A proline in a short helix stands out on this part of the target, a surface antigen or perhaps one domain of it. Around it lie a tyrosine, a leucine and many polar and charged side chains.

The target sequence is MTNPNLTNTNNQTSRVNIDPNDHWRSSYATRPYYQEASLDTPDLDYDRDFSKAYELGSRARAEHDRNTQFEDVEGNLKESWEELKAESRLKWEQAKQAIKDAWDRI

The starting design, a 64-residue minibinder, is QKLKKLSKKEILEKIYEFYQAAEGKNEKSEYLYEYYYQQLQTADEKEYIKIYKKAKKKFKKLLQ

Modelled complex:
Amino acid sequence: MTNPNLTNTNNQTSRVNIDPNDHWRSSYATRPYYQEASLDTPDLDYDRDFSKAYELGSRARAEHDRNTQFEDVEGNLKESWEELKAESRLKWEQAKQAIKDAWDRI
Amino acid sequence: QKLKKLSKKEILEKIYEFYQAAEGKNEKSEYLYEYYYQQLQTADEKEYIKIYKKAKKKFKKLLQ
């Protein structure tokens, strides 16, 4: 009579809902744009340089349906990046690839 | 200057040659190639020459 799983348990792992930023915090250094940027900026930092790009890409993905192509919103994302980048040392073309990475992941 | 009308494929072939020349000399060469490959995938055709020139300069810097 005991079916612990019959309750459609609420204990699905919370890791299924991991913030996309947590993924990129652990993996951004594997990406081509990281290595290209490091040629000019050897002391790249996730929080300073990349976090806002990944947040922007993930947020933009959630705000658009699946039929929207990245190229359709790229201009708007460039404007948003210029406003959000704060102390980031990434050039737009570097940031764009990080934004697209987050956009493509979801 | 005569690169103005080159296709995406032709630009990638030229950048691949930069990568081949750098491959045994600097470990970042593959990452740099992939960076420009990705840049070309989202670029307008009018940007191809600019991307080629940037890649050439960056691979040259990589080998310094």

All structures here are predictions, and every effect on binding comes from a computed interface score, not from an experiment. The binder's second helix lies across target Pro32 and reaches toward Gln97, while its third helix meets target Glu36, Leu39 and Asp40. Each trial is compared with the parent, the leading design at that point.

The first trial is Y35I. Binder Tyr35 sits in the second helix, against target Pro32, Tyr33, Glu36, Gln94 and Gln97, and also makes a backbone hydrogen bond with Gln97. The modelled interface deteriorates sharply. The variant cannot be placed reliably, perhaps because a short, branched side chain cannot span the surface the ring covers.

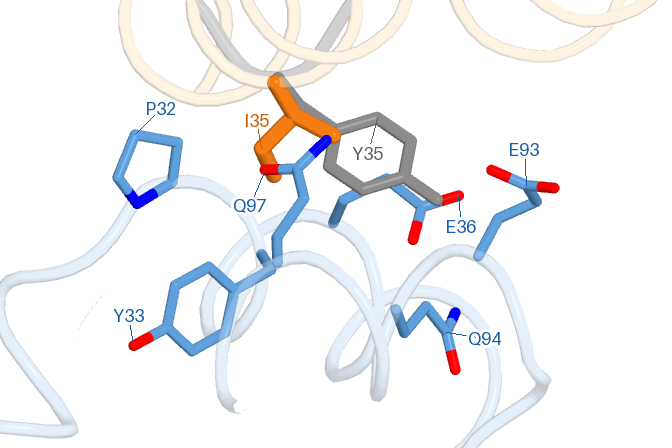
Y35I laid onto the parent's pose near target Pro32, Tyr33 and Gln97, with the old side chain gray, the new one orange and target residues blue. Each close-up shows one of several predicted models, with close polar atoms joined by dashes; only those that persist from model to model count as bonds in the text.

Y35L replaces the same ring, between target Pro32 and Gln97, with a hydrophobic side chain that branches farther from the backbone. Computed binding goes down steeply, and the pose is again uncertain. Leucine generally suits a helix better than isoleucine, so the missing flat ring is a likelier cause than helix stability.

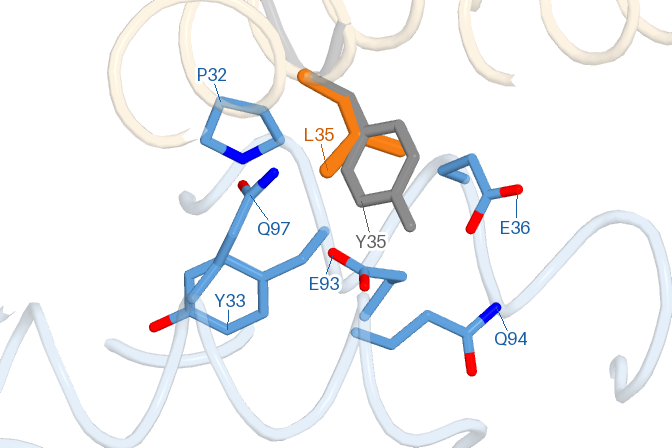
Y35L on the parent's pose, with target Pro32, Tyr33, Glu36 and Gln97.

Q38L alters a second-helix glutamine that only grazes target Pro32 and Gln97. The score is essentially unchanged. Leu38 does rest against Gln97, but covering that polar side chain apparently adds little, and the substitution is not kept.

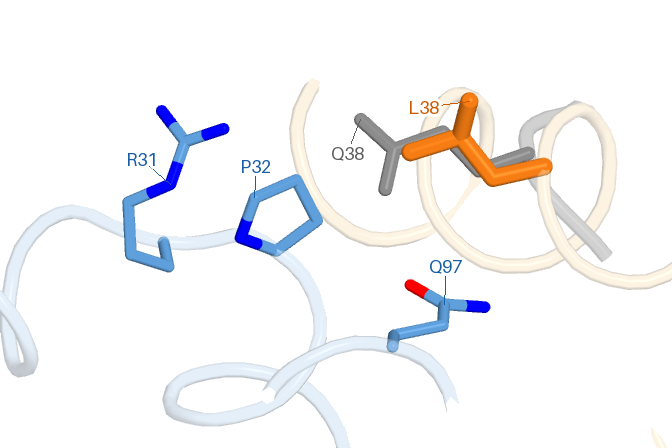
Q38L beside target Arg31, Pro32 and Gln97.

Next comes Y31N, at a second-helix tyrosine that lies against target Pro32 and Gln35. The variant is inferior by the score and has no dependable pose. Aromatic faces often stack well on proline rings, and the small, polar asparagine probably cannot supply that contact.

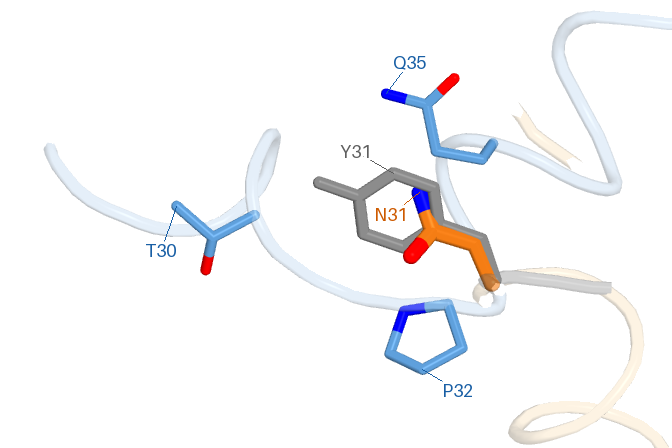
Y31N on the parent's pose, near target Thr30, Pro32 and Gln35.

Y35F removes only the hydroxyl from the binder ring that spans target Pro32, Tyr33, Glu36, Gln94 and Gln97. The modelled interface improves, and this variant becomes the parent. Phe35 retains the tyrosine's contacts, including the backbone hydrogen bond, and also reaches target Glu93. The ring may settle a little more snugly in this design without its hydroxyl.

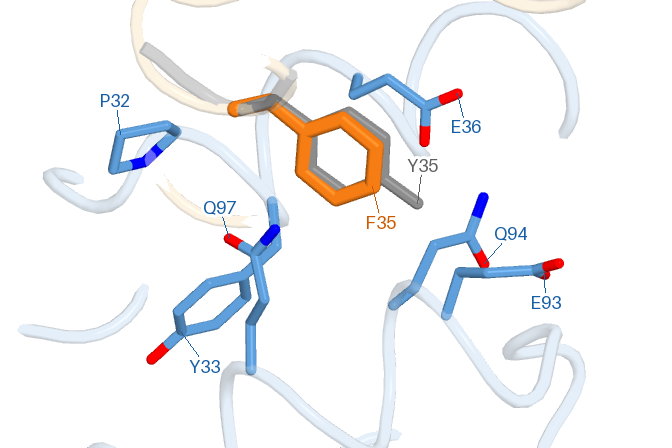
Y35F among target Pro32, Tyr33, Glu36, Glu93, Gln94 and Gln97.

Y31H+E34G+F35Y changes the second-helix residues around target Pro32. Binder Tyr31 also touches target Gln35, Glu34 meets only the proline, and Phe35 extends to Glu93 and Gln97. Computed binding goes down a long way, with no trustworthy placement. Tyrosine at 35 is compatible with the starting interface, so suspicion falls on the smaller histidine ring and the helix-loosening glycine, though the trial cannot separate them.

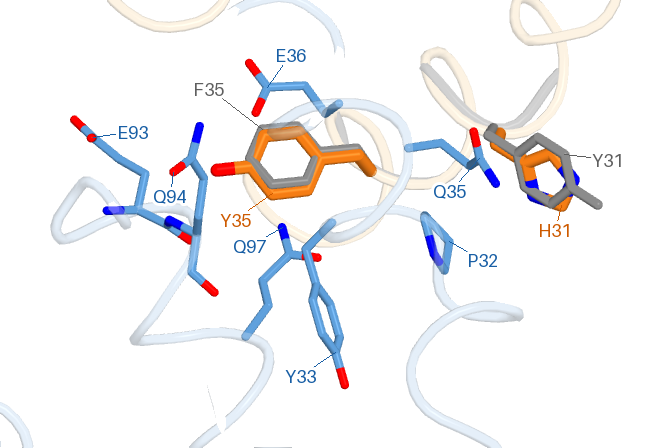
F35Y and Y31H on the parent's pose, around target Pro32, Gln35 and Gln97.

In Q39L, the second-helix glutamine that leans on target Glu93 becomes a leucine. The result is far inferior by the score, and the prediction settles on no clear arrangement. A polar amide plausibly suits the neighborhood of a carboxylate, which leucine would shield from water without offering a hydrogen bond.

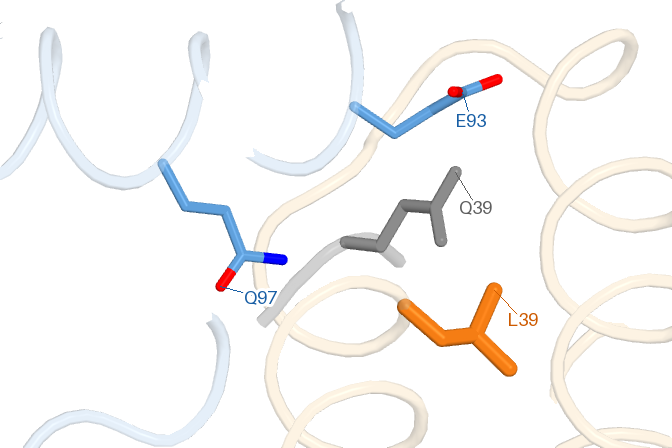
Q39L on the parent's pose, next to target Glu93 and Gln97.

K28L falls early in the second helix, where binder Lys28 hydrogen-bonds to target Ser38. The modelled interface deteriorates greatly. Leu28 merely brushes target Gln35 and Leu39, and the bond to the serine is gone. The position seems to need lysine's reach and polar tip.

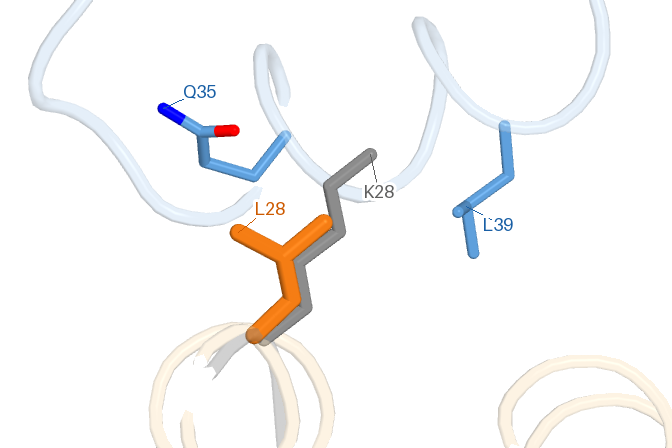
K28L near target Gln35 and Leu39, with the parent laid onto the new pose.

K9E+T42D+K58R touches every helix of the binder. Lys9, in the first, has no lasting target contact, and Thr42, in the second, hydrogen-bonds to target Lys96. Lys58, in the third, forms salt bridges with target Glu36 and Asp40 and lies against Leu39. Computed binding goes up, and all three substitutions are carried forward.

Arg58 keeps the lysine's contacts and adds a hydrogen bond to the backbone of target Glu36. Asp42 trades the Lys96 bond for a salt bridge with target Lys100, but sits near the like charge of Glu71. Glu9 stays off the interface, while binder Lys61 gains contact with target Leu39. Arginine's broad, donor-rich head is a plausible fit for the acidic patch, but no substitution can be credited alone.

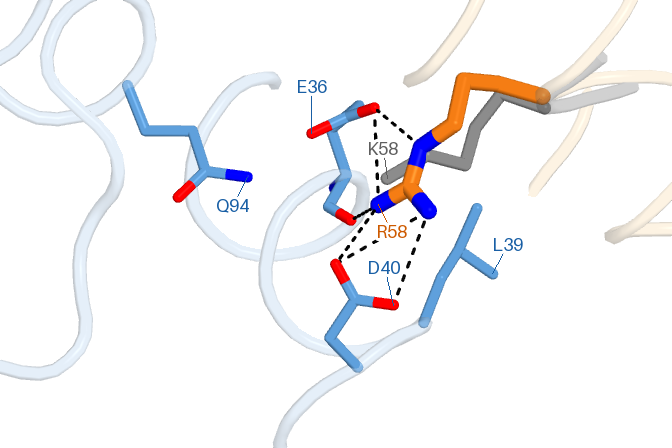
K58R with target Glu36, Leu39, Asp40 and Gln94.

F35T puts a small polar residue in place of the binder ring that contacts target Pro32, Tyr33, Glu36, Glu93, Gln94 and Gln97. Computed binding goes down heavily, and the binder's position becomes doubtful. Threonine probably leaves most of that surface uncovered.

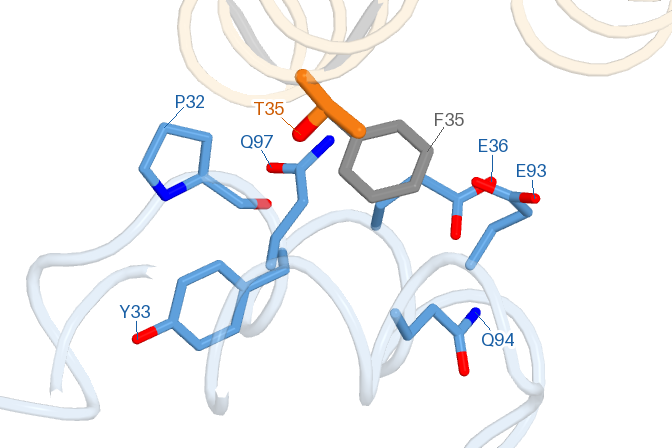
F35T on the parent's pose, facing target Pro32, Tyr33 and Gln97.

Y33K changes the binder's own Tyr33, a second-helix residue with no persistent target contact. The variant is superior by the score and takes over as parent. Lys33 has no persistent contact either, so the contacts do not explain the gain. An indirect effect on the helix or on overall charge is possible.

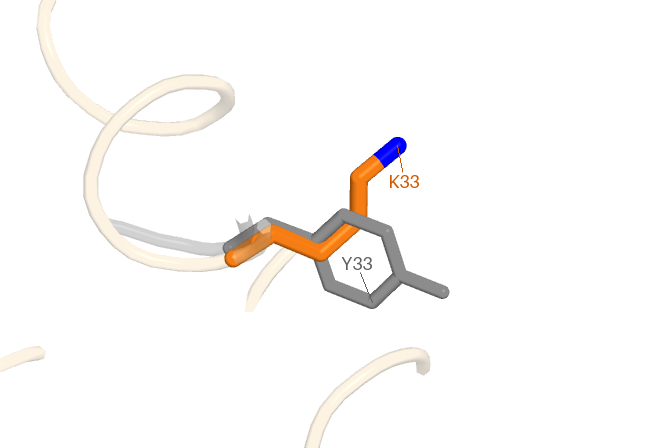
Y33K, with no target residue close enough to be drawn.

F35L tests leucine in this newer parent, where the binder's Phe35 still bridges target Pro32 and the stretch from Glu93 to Gln97. The modelled interface deteriorates severely, leaving no credible pose. This echoes Y35L and suggests that the accumulated substitutions have not relaxed the need for a ring.

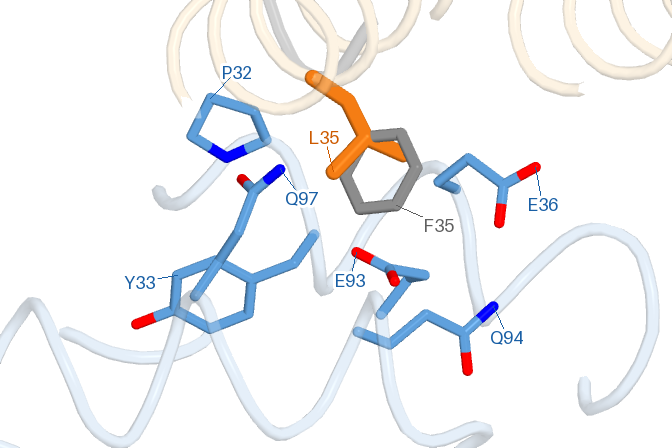
F35L on the parent's pose, among target Pro32, Tyr33, Glu93 and Gln97.

L32A shortens a second-helix leucine that nestles against target Glu36 and Leu39. By the score it is much inferior, and its docking is unresolved. Alanine favors helices, so the likely cost is lost hydrophobic contact with the target's leucine and the aliphatic stem of its glutamate.

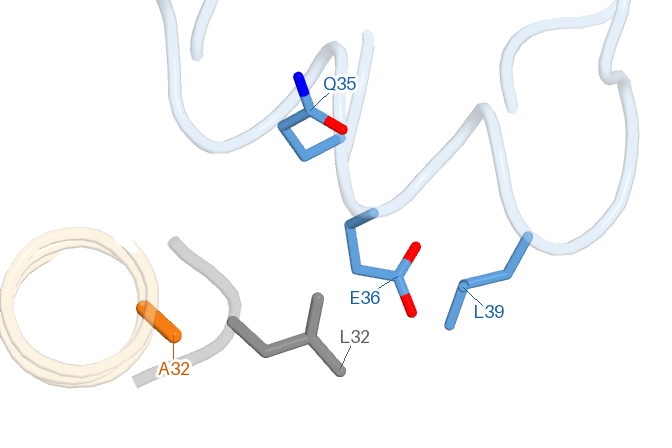
L32A on the parent's pose, near target Gln35, Glu36 and Leu39.

K28F returns to the binder lysine, which in this parent lies along target Gln35 as well as bonding to Ser38. Computed binding goes down. Phe28 keeps the Gln35 contact but cannot make the hydrogen bond. Binder Leu32 shifts from target Leu39 to Gln35, and binder Leu62 picks up Leu39. As with K28L, a nonpolar side chain appears unable to replace the polar link.

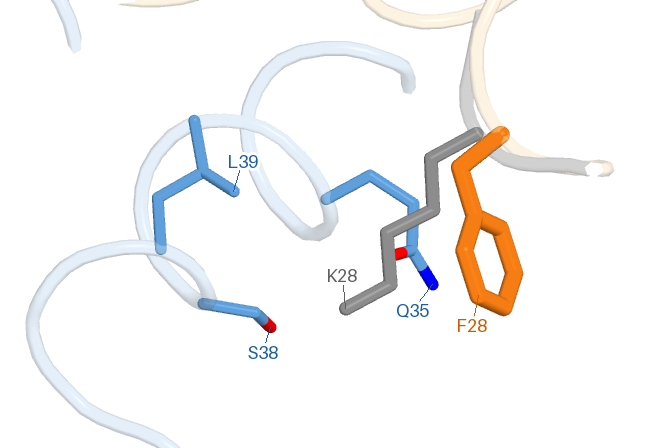
K28F beside target Gln35, Ser38 and Leu39.

K28I+Y31W+K54Y combines changes to binder Lys28, which meets target Gln35 and Ser38, Tyr31, which covers Pro32 and Gln35, and Lys54, a third-helix residue without a stable target contact. The modelled interface deteriorates drastically, and no convincing pose emerges. Losing the lysine at 28 could suffice, given the earlier results there, so this says little about tryptophan at 31 or tyrosine at 54.

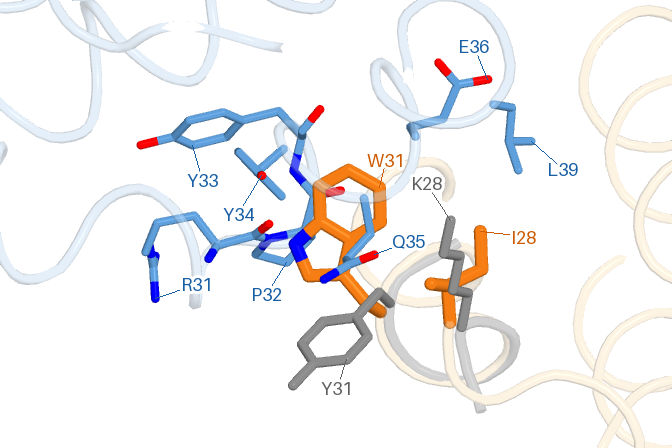
Y31W and K28I on the parent's pose, near target Pro32, Gln35 and Leu39.

K2S lies in the loop at the binder's N terminus, where Lys2 makes no regular contact with the target. Computed binding holds about level. Ser2 is equally uninvolved, as expected away from the site, and the parent stays.

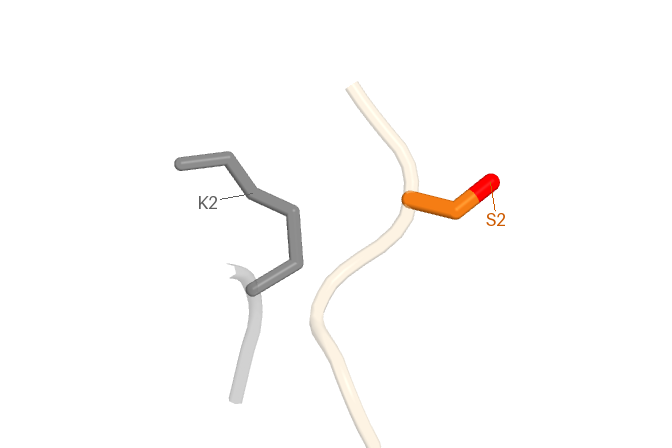
K2S with the parent laid onto the new pose and no target residue near enough to draw.

E34Q neutralizes the second-helix glutamate that flanks target Pro32. The modelled interface is about as good as before, and the substitution is not adopted. Gln34 touches the proline too, suggesting that this contact uses the stem the two side chains share and depends little on charge.

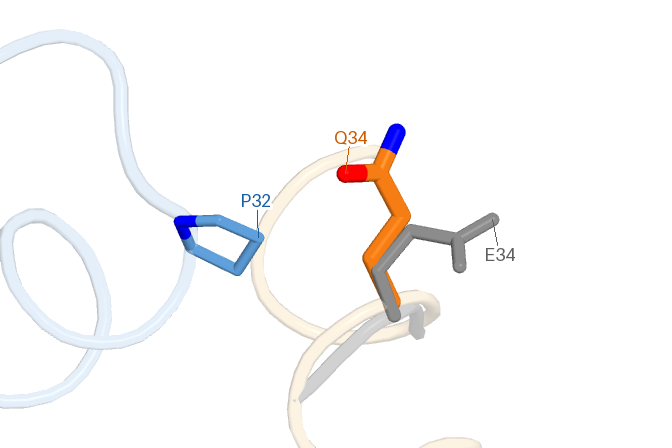
E34Q against target Pro32.

F35Y, now on its own, restores the hydroxyl to the binder ring lying between target Pro32 and Glu93. The score hardly moves, and Phe35 is retained. Tyr35 loses the Glu93 contact but keeps the rest, including the backbone hydrogen bond with Gln97. Phenylalanine's earlier advantage therefore seems to depend on the surrounding design, and the ring itself looks like the essential feature.

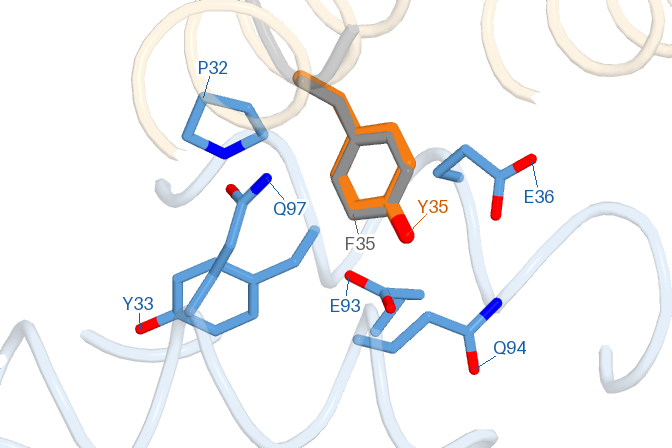
F35Y among target Pro32, Tyr33, Glu36, Glu93, Gln94 and Gln97.

F35E introduces a carboxylate where the binder's phenylalanine meets target Pro32, Tyr33, Glu36, Glu93, Gln94 and Gln97. Computed binding goes down sharply, and the variant has no well-defined placement. Beyond removing the ring, it would put a negative charge near the target's glutamates, which probably compounds the loss.

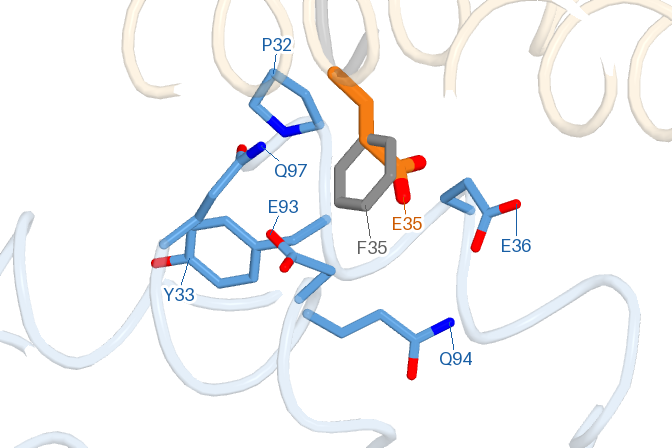
F35E on the parent's pose, near target Pro32, Glu36 and Glu93.

The best design overall carries K9E+Y33K+Y35F+T42D+K58R. It is far superior to the start by the score, and its interface is predicted with confidence.

Its sequence is QKLKKLSKEEILEKIYEFYQAAEGKNEKSEYLKEFYYQQLQDADEKEYIKIYKKAKKRFKKLLQ

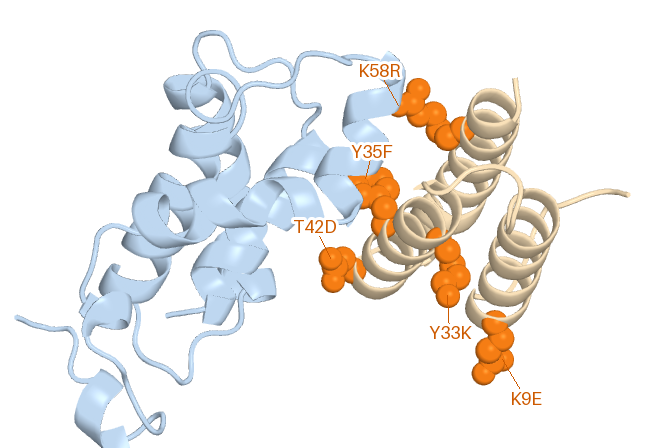
The whole final complex, with the target pale blue, the binder pale orange and the side chains that differ from the start as orange spheres.

For this target, the predictions favor above all an aromatic ring at binder position 35, set among target Pro32, Tyr33, Glu36, Gln94 and Gln97. Phenylalanine and tyrosine both serve, whereas isoleucine, leucine, threonine and glutamate all fare far worse. Beside it they favor Tyr31 over target Pro32 and Gln35, and a hydrophobic side chain the size of Leu32 against target Glu36 and Leu39. Shrinking either is best avoided.

Around this core, the predictions favor polar partners: binder Lys28 for target Ser38, Gln39 beside target Glu93, and a long basic residue at 58 for target Glu36 and Asp40. Hydrophobic replacements at 28 and 39 lower computed binding. Arg58 and Asp42 have support only as part of a combined change, and in the final model Asp42 remains near target Glu71 without its salt bridge to Lys100. That model also shows binder Tyr36 hydrogen-bonding to target Glu36 and Lys61 against Leu39, neither tested by substitution. Binder positions 2, 34 and 38 tolerate the single substitutions tried there, and Lys33 is favored for reasons the contacts do not reveal.